A phenylalanine stood out among the arginines of a short helix in the target, a DUF2635 domain-containing protein from Enterobacterales. That helix and the nearby loops formed the site for a helical minibinder of 91 residues. All structures and binding effects described here came from a model's assessment of the interface, and none was measured.

Target sequence: MFVVPAPERAVREPNSMRMLPDSGAWVPRNAFWLRRLRFKDVLEIPPPSKPAATRQTSAPAALSKQESSS

Starting binder sequence: SAEAAVARVRAIGGWFKESPHQAVEQIAPVMAQNREALPELLRAFREVLRRNRETLRRYYPSLRESVSEVAPPDLAEEMLRIIREVLAEAQ

Predicted structure:
């Protein structure tokens, strides 16, 4: 499932303790993450479209703003 | 060691306001794995709750659910007692 932090919340991954990015991440549908949904620490949103990387990669803005920009 | 476990509870307490449910869910196993230091760990837990009384009051019903779900029954009883005591302290 794809989740983002709820407003004013900061969620840490249980093993790494890294912050869940504001843009969201793919996470397993396990007991930990289901509790984060239940207690409204995160929100489940529609994932990026299936080949989202392909669309972003194949839509060359003049400067490739997402990748190799310095 | 007991000192390391207490420090861990205090460190988790540092972000209690940002994710109180995750905080109690991670404090519980520290206490369960270090029962020889439980009096000190419960004191550290009480201190964390006292520093975050407003957040604790706001989320108490769901925090009770988190503690009851993840902690061993005997430990959950102790944690919930401390939560109720902190909330009952005058203010």
């Amino acid at each position: 499932m794809f989740v983002v932090p709820a407003p004013e919340r900061a969620v840490r991954e249980p093993n790494s303790m890294r912050m869940l990015p504001d843009s969201g991440a793919w996470v397993p549908r396990n007991a930990f993450w289901l509790r984060r949904l239940r207690f409204k620490d995160v929100l489940e949103i529609p994932p990026p479209s299936k080949p989202a990387a392909t669309r972003q990669t194949s839509a060359p803005a003049a400067l490739s703003k997402q990748e190799s920009s310095s | 060691s007991a000192e390391a476990a207490v420090a861990r509870v205090r460190a988790i307490g540092g972000w209690f306001k940002e994710s109180p449910h995750q905080a109690v869910e991670q404090i519980a196993p520290v206490m369960a794995q270090n029962r020889e230091a439980l009096p000190e760990l419960l004191r550290a837990f009480r201190e964390v709750l006292r520093r975050n009384r407003e957040t604790l009051r706001r989320y108490y019903p769901s925090l009770r659910e988190s503690v009851s779900e993840v902690a061993p029954p005997d430990l959950a009883e102790e944690m919930l007692r401390i939560i109720r005591e902190v909330l009952a302290e005058a203010q």

The target's helix presented Phe32, Arg35, Arg36, Arg38 and Phe39, while its loops supplied Arg9, Ala10, Arg12, Met17 and Asp41. The binder met this positively charged surface mainly with helices 2 and 4 and the loop before helix 2. Each candidate carried substitutions in the binder and was compared with the incumbent, the best design up to that point.

The first candidate was E65R/E69S, in helix 4. Glu65 had rested against the target's Phe39, while Glu69 had touched its Arg35 and formed a salt bridge with its Arg38. Predicted binding was weaker, and the model could not place the binder with confidence. Removing two acids and adding an arginine probably suited such a positive surface poorly.

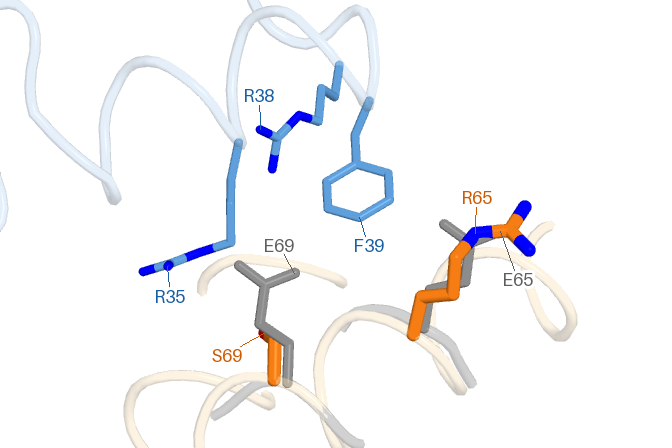
E65R/E69S near the target's Arg35, Arg38 and Phe39, with old side chains in gray, new ones in orange and target residues in blue. Dashes in these pictures mark polar contacts in a single prediction; only those that persist from model to model count as bonds in the text.

Next came E18H/S66Y. Glu18, in the loop, had made a backbone hydrogen bond with the target's Ala10 and a salt bridge with its Arg12; Ser66 had lain against the target's Phe39. This pair also weakened predicted binding and left the complex uncertain. Histidine could not be expected to replace the salt bridge, and tyrosine may have been too large for the serine's place.

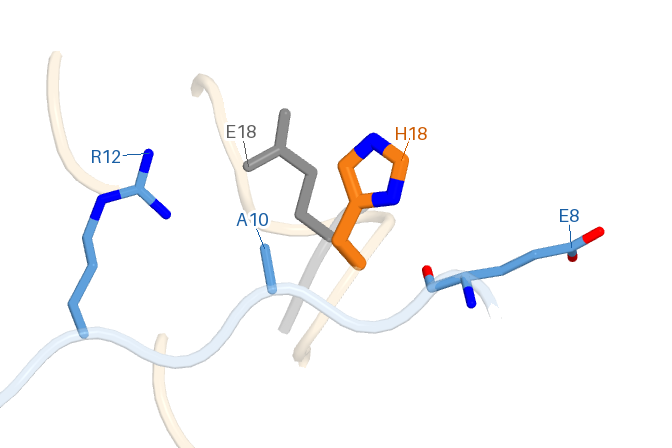
E18H beside the target's Glu8, Ala10 and Arg12.

E65F/E69W put aromatic rings in place of the glutamates facing the target's Phe39, Arg35 and Arg38. The result was weaker predicted binding, with no dependable binding geometry. Aromatic rings can stack on phenylalanine and arginine, but here that apparently did not repay the lost charge or the added bulk.

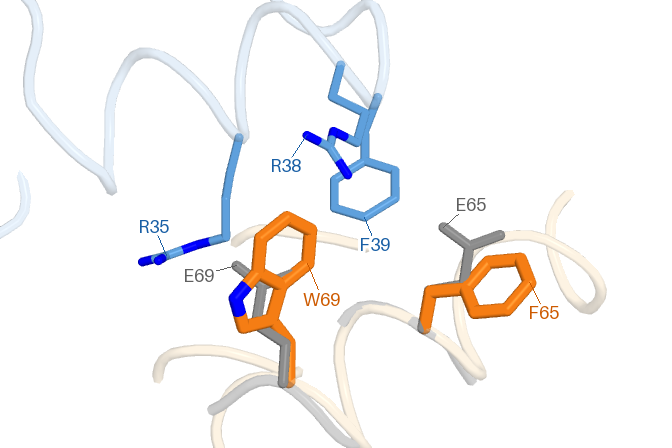
E65F/E69W near the target's Arg35, Arg38 and Phe39.

E18P/Q26E/P29R/E65Q changed Glu18, the partner of the target's Ala10 and Arg12, and Glu65, beside its Phe39. In helix 2, Gln26 had only grazed the target's Pro14 and Met17, and Pro29 had made no lasting contact. Predicted binding was stronger, and this candidate became the incumbent.

Pro18 lay against the target's Arg9 and Ala10, without the old salt bridge or hydrogen bond, and Gln65 kept the contact with Phe39. Glu26 and Arg29 contributed little directly. Proline may have stiffened the loop, and removing one from helix 2 may have steadied that helix, but no single substitution could be credited.

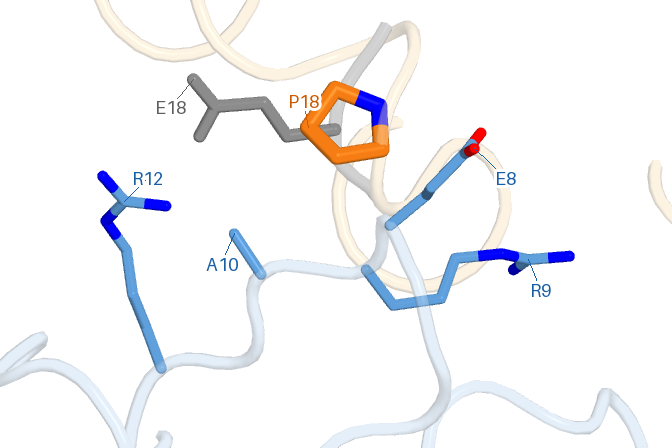
E18P beside the target's Arg9, Ala10 and Arg12.

In S19N/E26D/S62T/E69K, Ser19 had brushed the target's Ala10 and Asp41, and Glu26 its Pro14. Ser62 had sat against the target's Phe39, and Glu69 had paired with its Arg38. Binding was predicted to be much weaker, and no reliable complex emerged. A lysine facing arginines was the most obvious suspect, although the other substitutions could have contributed.

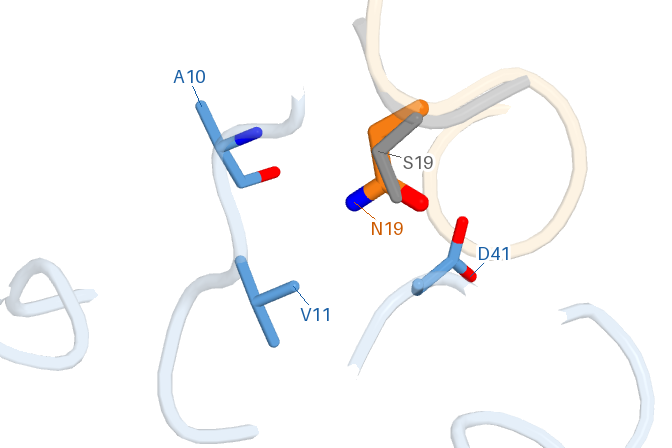
S19N, overlaid on the earlier pose, near the target's Ala10, Val11 and Asp41.

E25Y/E69R replaced Glu25 of helix 2, which had formed salt bridges with the target's Arg35 and Arg36, along with Glu69, the partner of its Arg38. Predicted binding became far weaker, with no convincing placement. The candidate had lost the acids that paired with the helical arginines, and its new arginine was probably repelled by them.

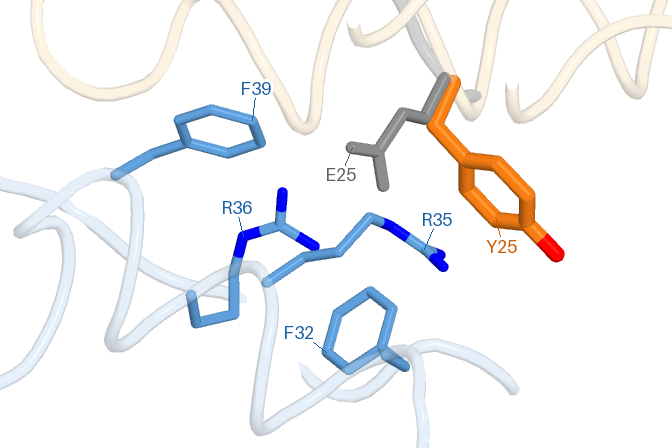
E25Y, overlaid on the earlier pose, among the target's Phe32, Arg35, Arg36 and Phe39.

R53P/L87H altered Arg53 in helix 4 and Leu87 in helix 5, neither of which had been in regular contact with the target. Predicted binding was much stronger, and the candidate took over as incumbent. The new residues also stayed off the interface, but the binder's His21 gained a hydrogen bond to the target's Asp41. A subtle adjustment of the helical bundle might have been responsible; the contacts alone did not explain so large a gain.

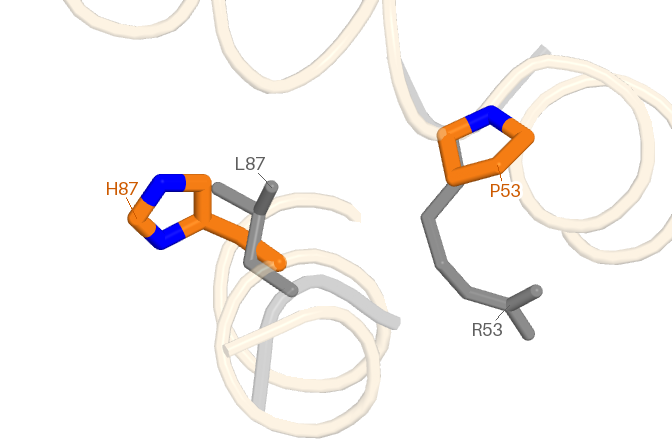
R53P/L87H, with the old binder overlaid on the new pose and no target residue close enough to draw.

The next candidate was H21Y/A71V. His21 had nestled against the target's Phe39 and Asp41, hydrogen-bonding to the latter, while Ala71 lay in a loop without steady target contact. The model predicted far weaker binding and settled on no clear arrangement. Tyrosine is longer than histidine and may have been unable to make the same bond in the same space.

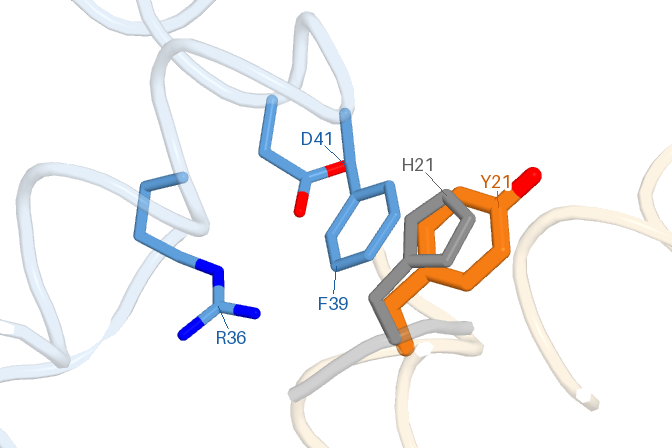
H21Y, overlaid on the earlier pose, near the target's Arg36, Phe39 and Asp41.

P18E/E25Q restored the original glutamate in the loop, where Pro18 by now made a backbone hydrogen bond with the target's Ala10, and neutralized Glu25, the partner of its Arg35 and Arg36. Much weaker predicted binding followed, with the binder's position unresolved. Glutamine has nearly the shape of glutamate, which suggested that charge mattered at position 25, though losing the proline may also have hurt.

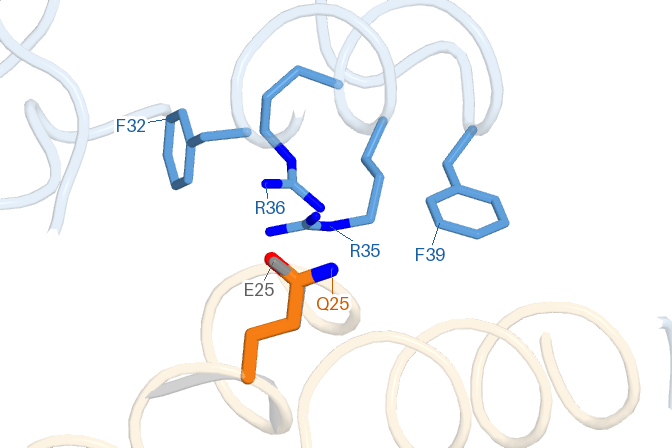
E25Q, overlaid on the earlier pose, facing the target's Arg35 and Arg36.

E25M/Y59R changed the same acid together with Tyr59 of helix 4, which had leaned on the target's Arg9 and hydrogen-bonded to it. Predicted binding was again far weaker, and the model offered no trustworthy complex. Methionine could not form salt bridges, and the new arginine probably brought like charge close to the target's Arg9.

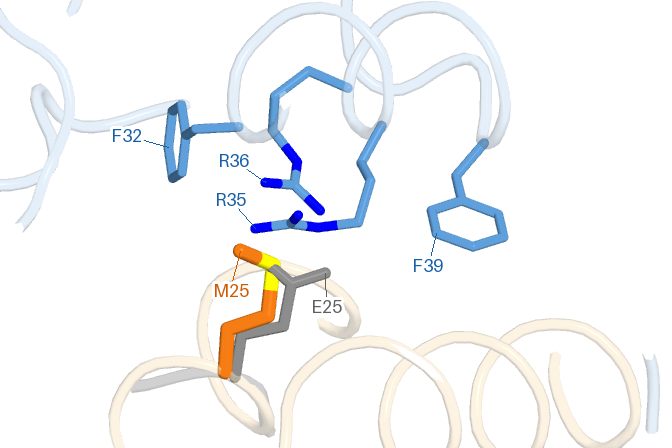
E25M, overlaid on the earlier pose, among the target's Phe32, Arg35, Arg36 and Phe39.

R29V/A32K lay farther along helix 2, where Arg29 had just reached the target's Pro14 and Ala32 had made no consistent contact. This candidate was predicted to bind more weakly. Neither new residue engaged the target, yet the binder's Trp15 gained contacts with the target's Ala10 and Met19, and the binder's Glu26 formed a salt bridge with the target's Arg12. These additions did not explain the decline, although valine's poor fit to helices might have played a part.

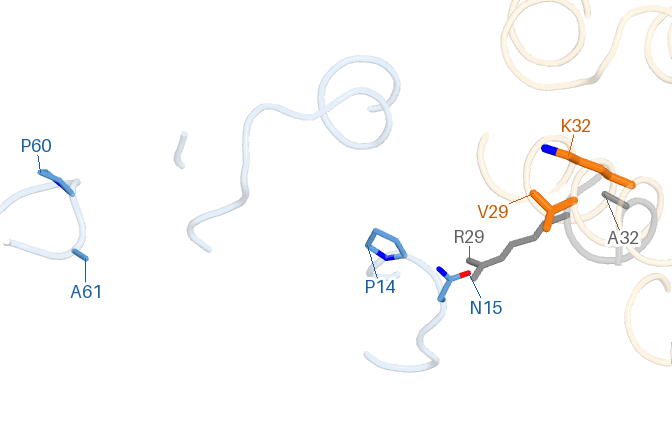
R29V/A32K with the target's Pro14, Asn15, Pro60 and Ala61.

E25I/E69A placed nonpolar side chains where glutamates had paired with the target's Arg35, Arg36 and Arg38. Predicted binding was far weaker, without a well-defined complex. Since no positive charge had been introduced, the loss of attraction was a likelier cause than new repulsion.

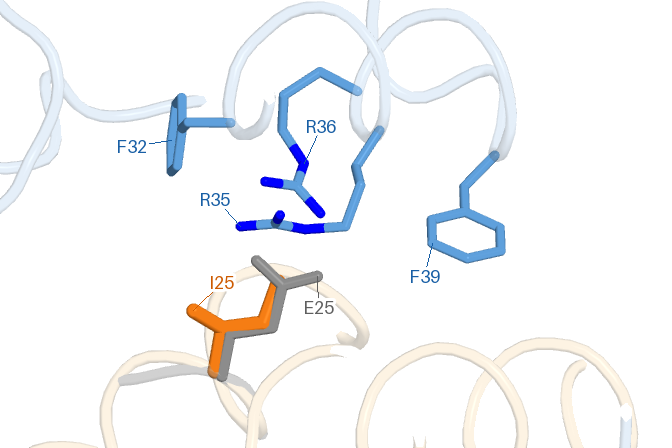
E25I, overlaid on the earlier pose, facing the target's Arg35 and Arg36.

P18W/H21R/Y59D/S66I spanned the site. Pro18 had touched the target's Ala10, His21 its Phe39 and Asp41, Tyr59 its Arg9, and Ser66 its Phe39. Together the substitutions made predicted binding much weaker and the placement doubtful. Although the new arginine and aspartate looked complementary to the target's Asp41 and Arg9, larger residues at positions 18, 21 and 66 may have prevented a close approach.

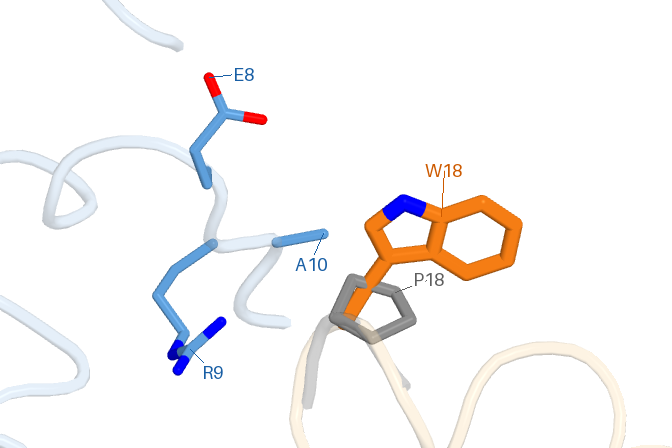
P18W, overlaid on the earlier pose, beside the target's Glu8, Arg9 and Ala10.

With E69Y/V70Y, tyrosines replaced Glu69, the partner of the target's Arg38, and Val70, which had rested on its Arg35. The prediction was for far weaker binding, and no credible geometry appeared. The salt bridge was no longer possible, and adjacent large rings may have crowded the target's helix.

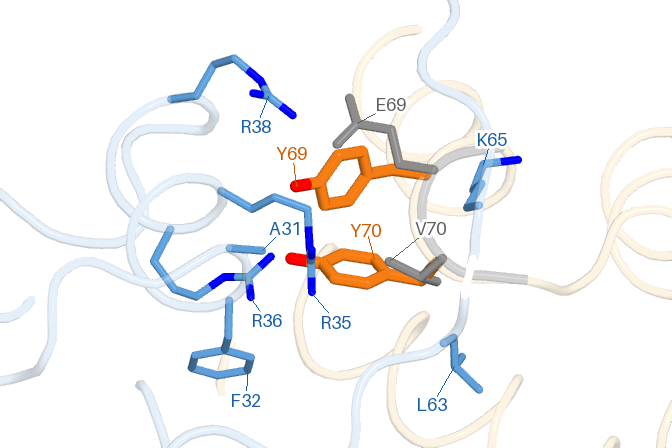
E69Y/V70Y, overlaid on the earlier pose, near the target's Phe32, Arg35, Arg36 and Arg38.

E25I/R29Q removed opposite charges from helix 2: Glu25 had bridged the target's Arg35 and Arg36, and Arg29 had skimmed its Pro14. Predicted binding turned out much weaker, with the complex ill defined. The binder's net charge was unchanged, which suggested that the location of the acid mattered more than the total.

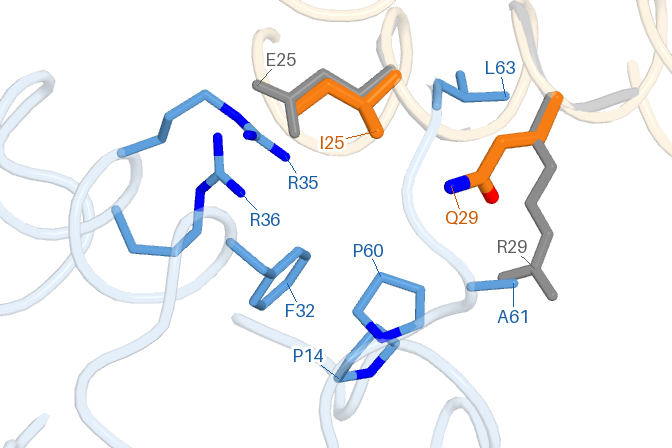
E25I/R29Q, overlaid on the earlier pose, with the target's Pro14, Phe32, Arg35 and Arg36.

S62T/Q65L/S66F/A71S changed Ser62, Gln65 and Ser66, which had all bordered the target's Phe39, plus Ala71, which had no steady partner. Far weaker binding was predicted, and the binder found no assured position. Surrounding a phenylalanine with hydrophobic groups is often productive, but the small serines may have been what allowed this ring to sit close to helix 4.

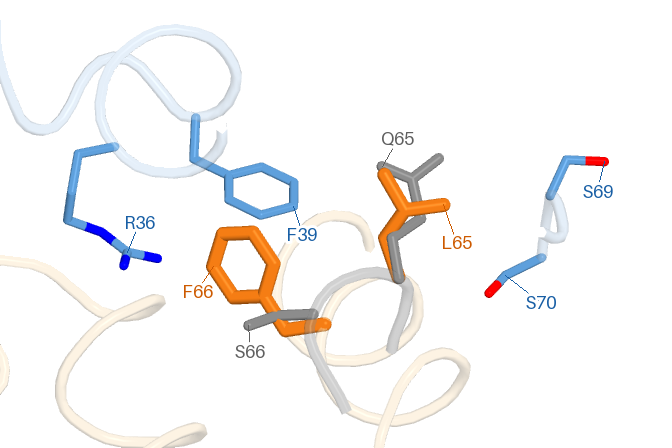
Q65L/S66F, overlaid on the earlier pose, near the target's Arg36 and Phe39.

G14S/Y59L replaced Gly14 in helix 1, which had not engaged the target, and Tyr59, which had packed against and hydrogen-bonded to the target's Arg9. Predicted binding grew stronger, making this the incumbent. Ser14 made no regular contact, Leu59 only grazed Arg9, and the binder's Pro18 no longer packed against the target's Ala10. The tyrosine's hydrogen bond was evidently dispensable in this pairing. The contacts did not account for the gain, though replacing a flexible glycine may have steadied helix 1.

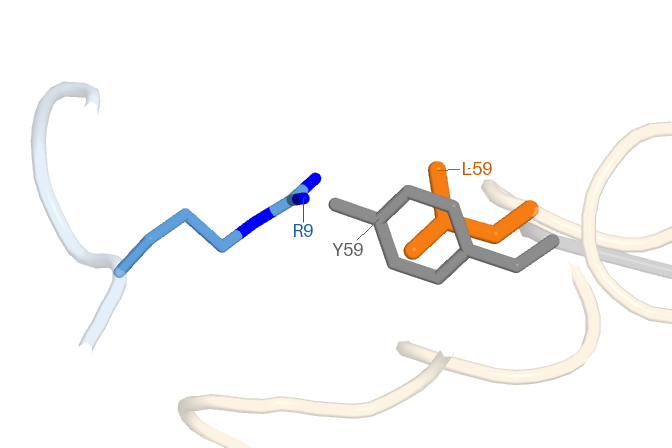
Y59L beside the target's Arg9.

H21Y/E25A changed His21, which had met the target's Phe39 and Asp41, and Glu25, a helical turn away, which had paired with its Arg35 and Arg36. Predicted binding was much weaker, and the arrangement could not be established. Helix 2 had probably lost both its hydrogen bond to the aspartate and its hold on the arginines.

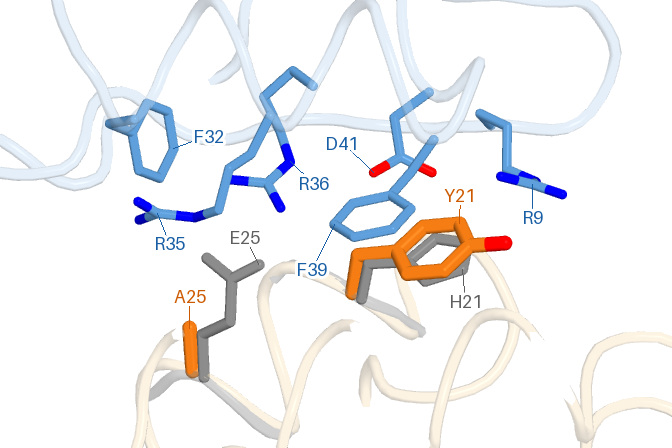
H21Y/E25A, overlaid on the earlier pose, near the target's Arg35, Arg36, Phe39 and Asp41.

The best design overall therefore carried G14S/E18P/Q26E/P29R/R53P/Y59L/E65Q/L87H. Its predicted binding was much stronger than that of the starting design, and its interface was modelled with confidence.

Final binder sequence: SAEAAVARVRAIGSWFKPSPHQAVEEIARVMAQNREALPELLRAFREVLRRNPETLRRLYPSLRQSVSEVAPPDLAEEMLRIIREVHAEAQ

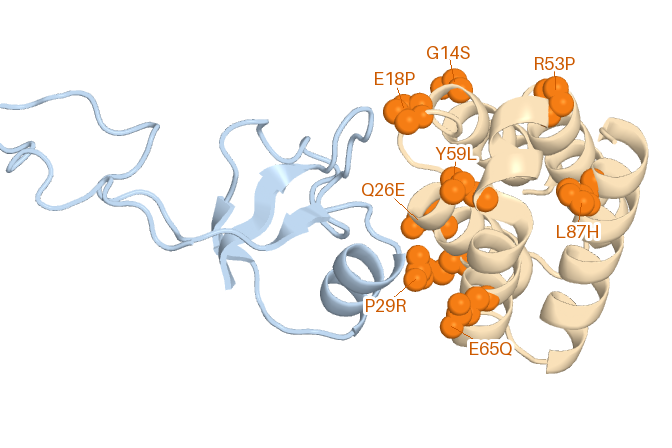
The whole final complex, with the target in pale blue, the binder in pale orange and side chains that differ from the start as orange spheres.

For this target, the predictions favored acids at binder positions 25 and 69, facing the target's Arg35, Arg36 and Arg38, with Val70 resting on Arg35. Every candidate that replaced either acid had weaker predicted binding, although none changed one alone. Around the target's Phe39, they favored serines at 62 and 66, an uncharged polar glutamine at 65, and a histidine at 21 that also hydrogen-bonded to the target's Asp41.

Along the target's loop, the preferred design used Pro18 and Ser19 to hydrogen-bond with the backbone of Ala10. The binder's Trp15 covered the target's Arg12 and Met17, while its Gln22 bonded to the backbone of Arg12 and lay against Phe32; neither Trp15 nor Gln22 was ever varied. Binder position 59 tolerated leucine, whereas candidates with a charge there fared poorly. The predictions argued against positive or neutral replacements for the two acids and against added bulk around the target's Phe39, and they favored keeping those contacts intact while varying the loop and the scaffold behind them.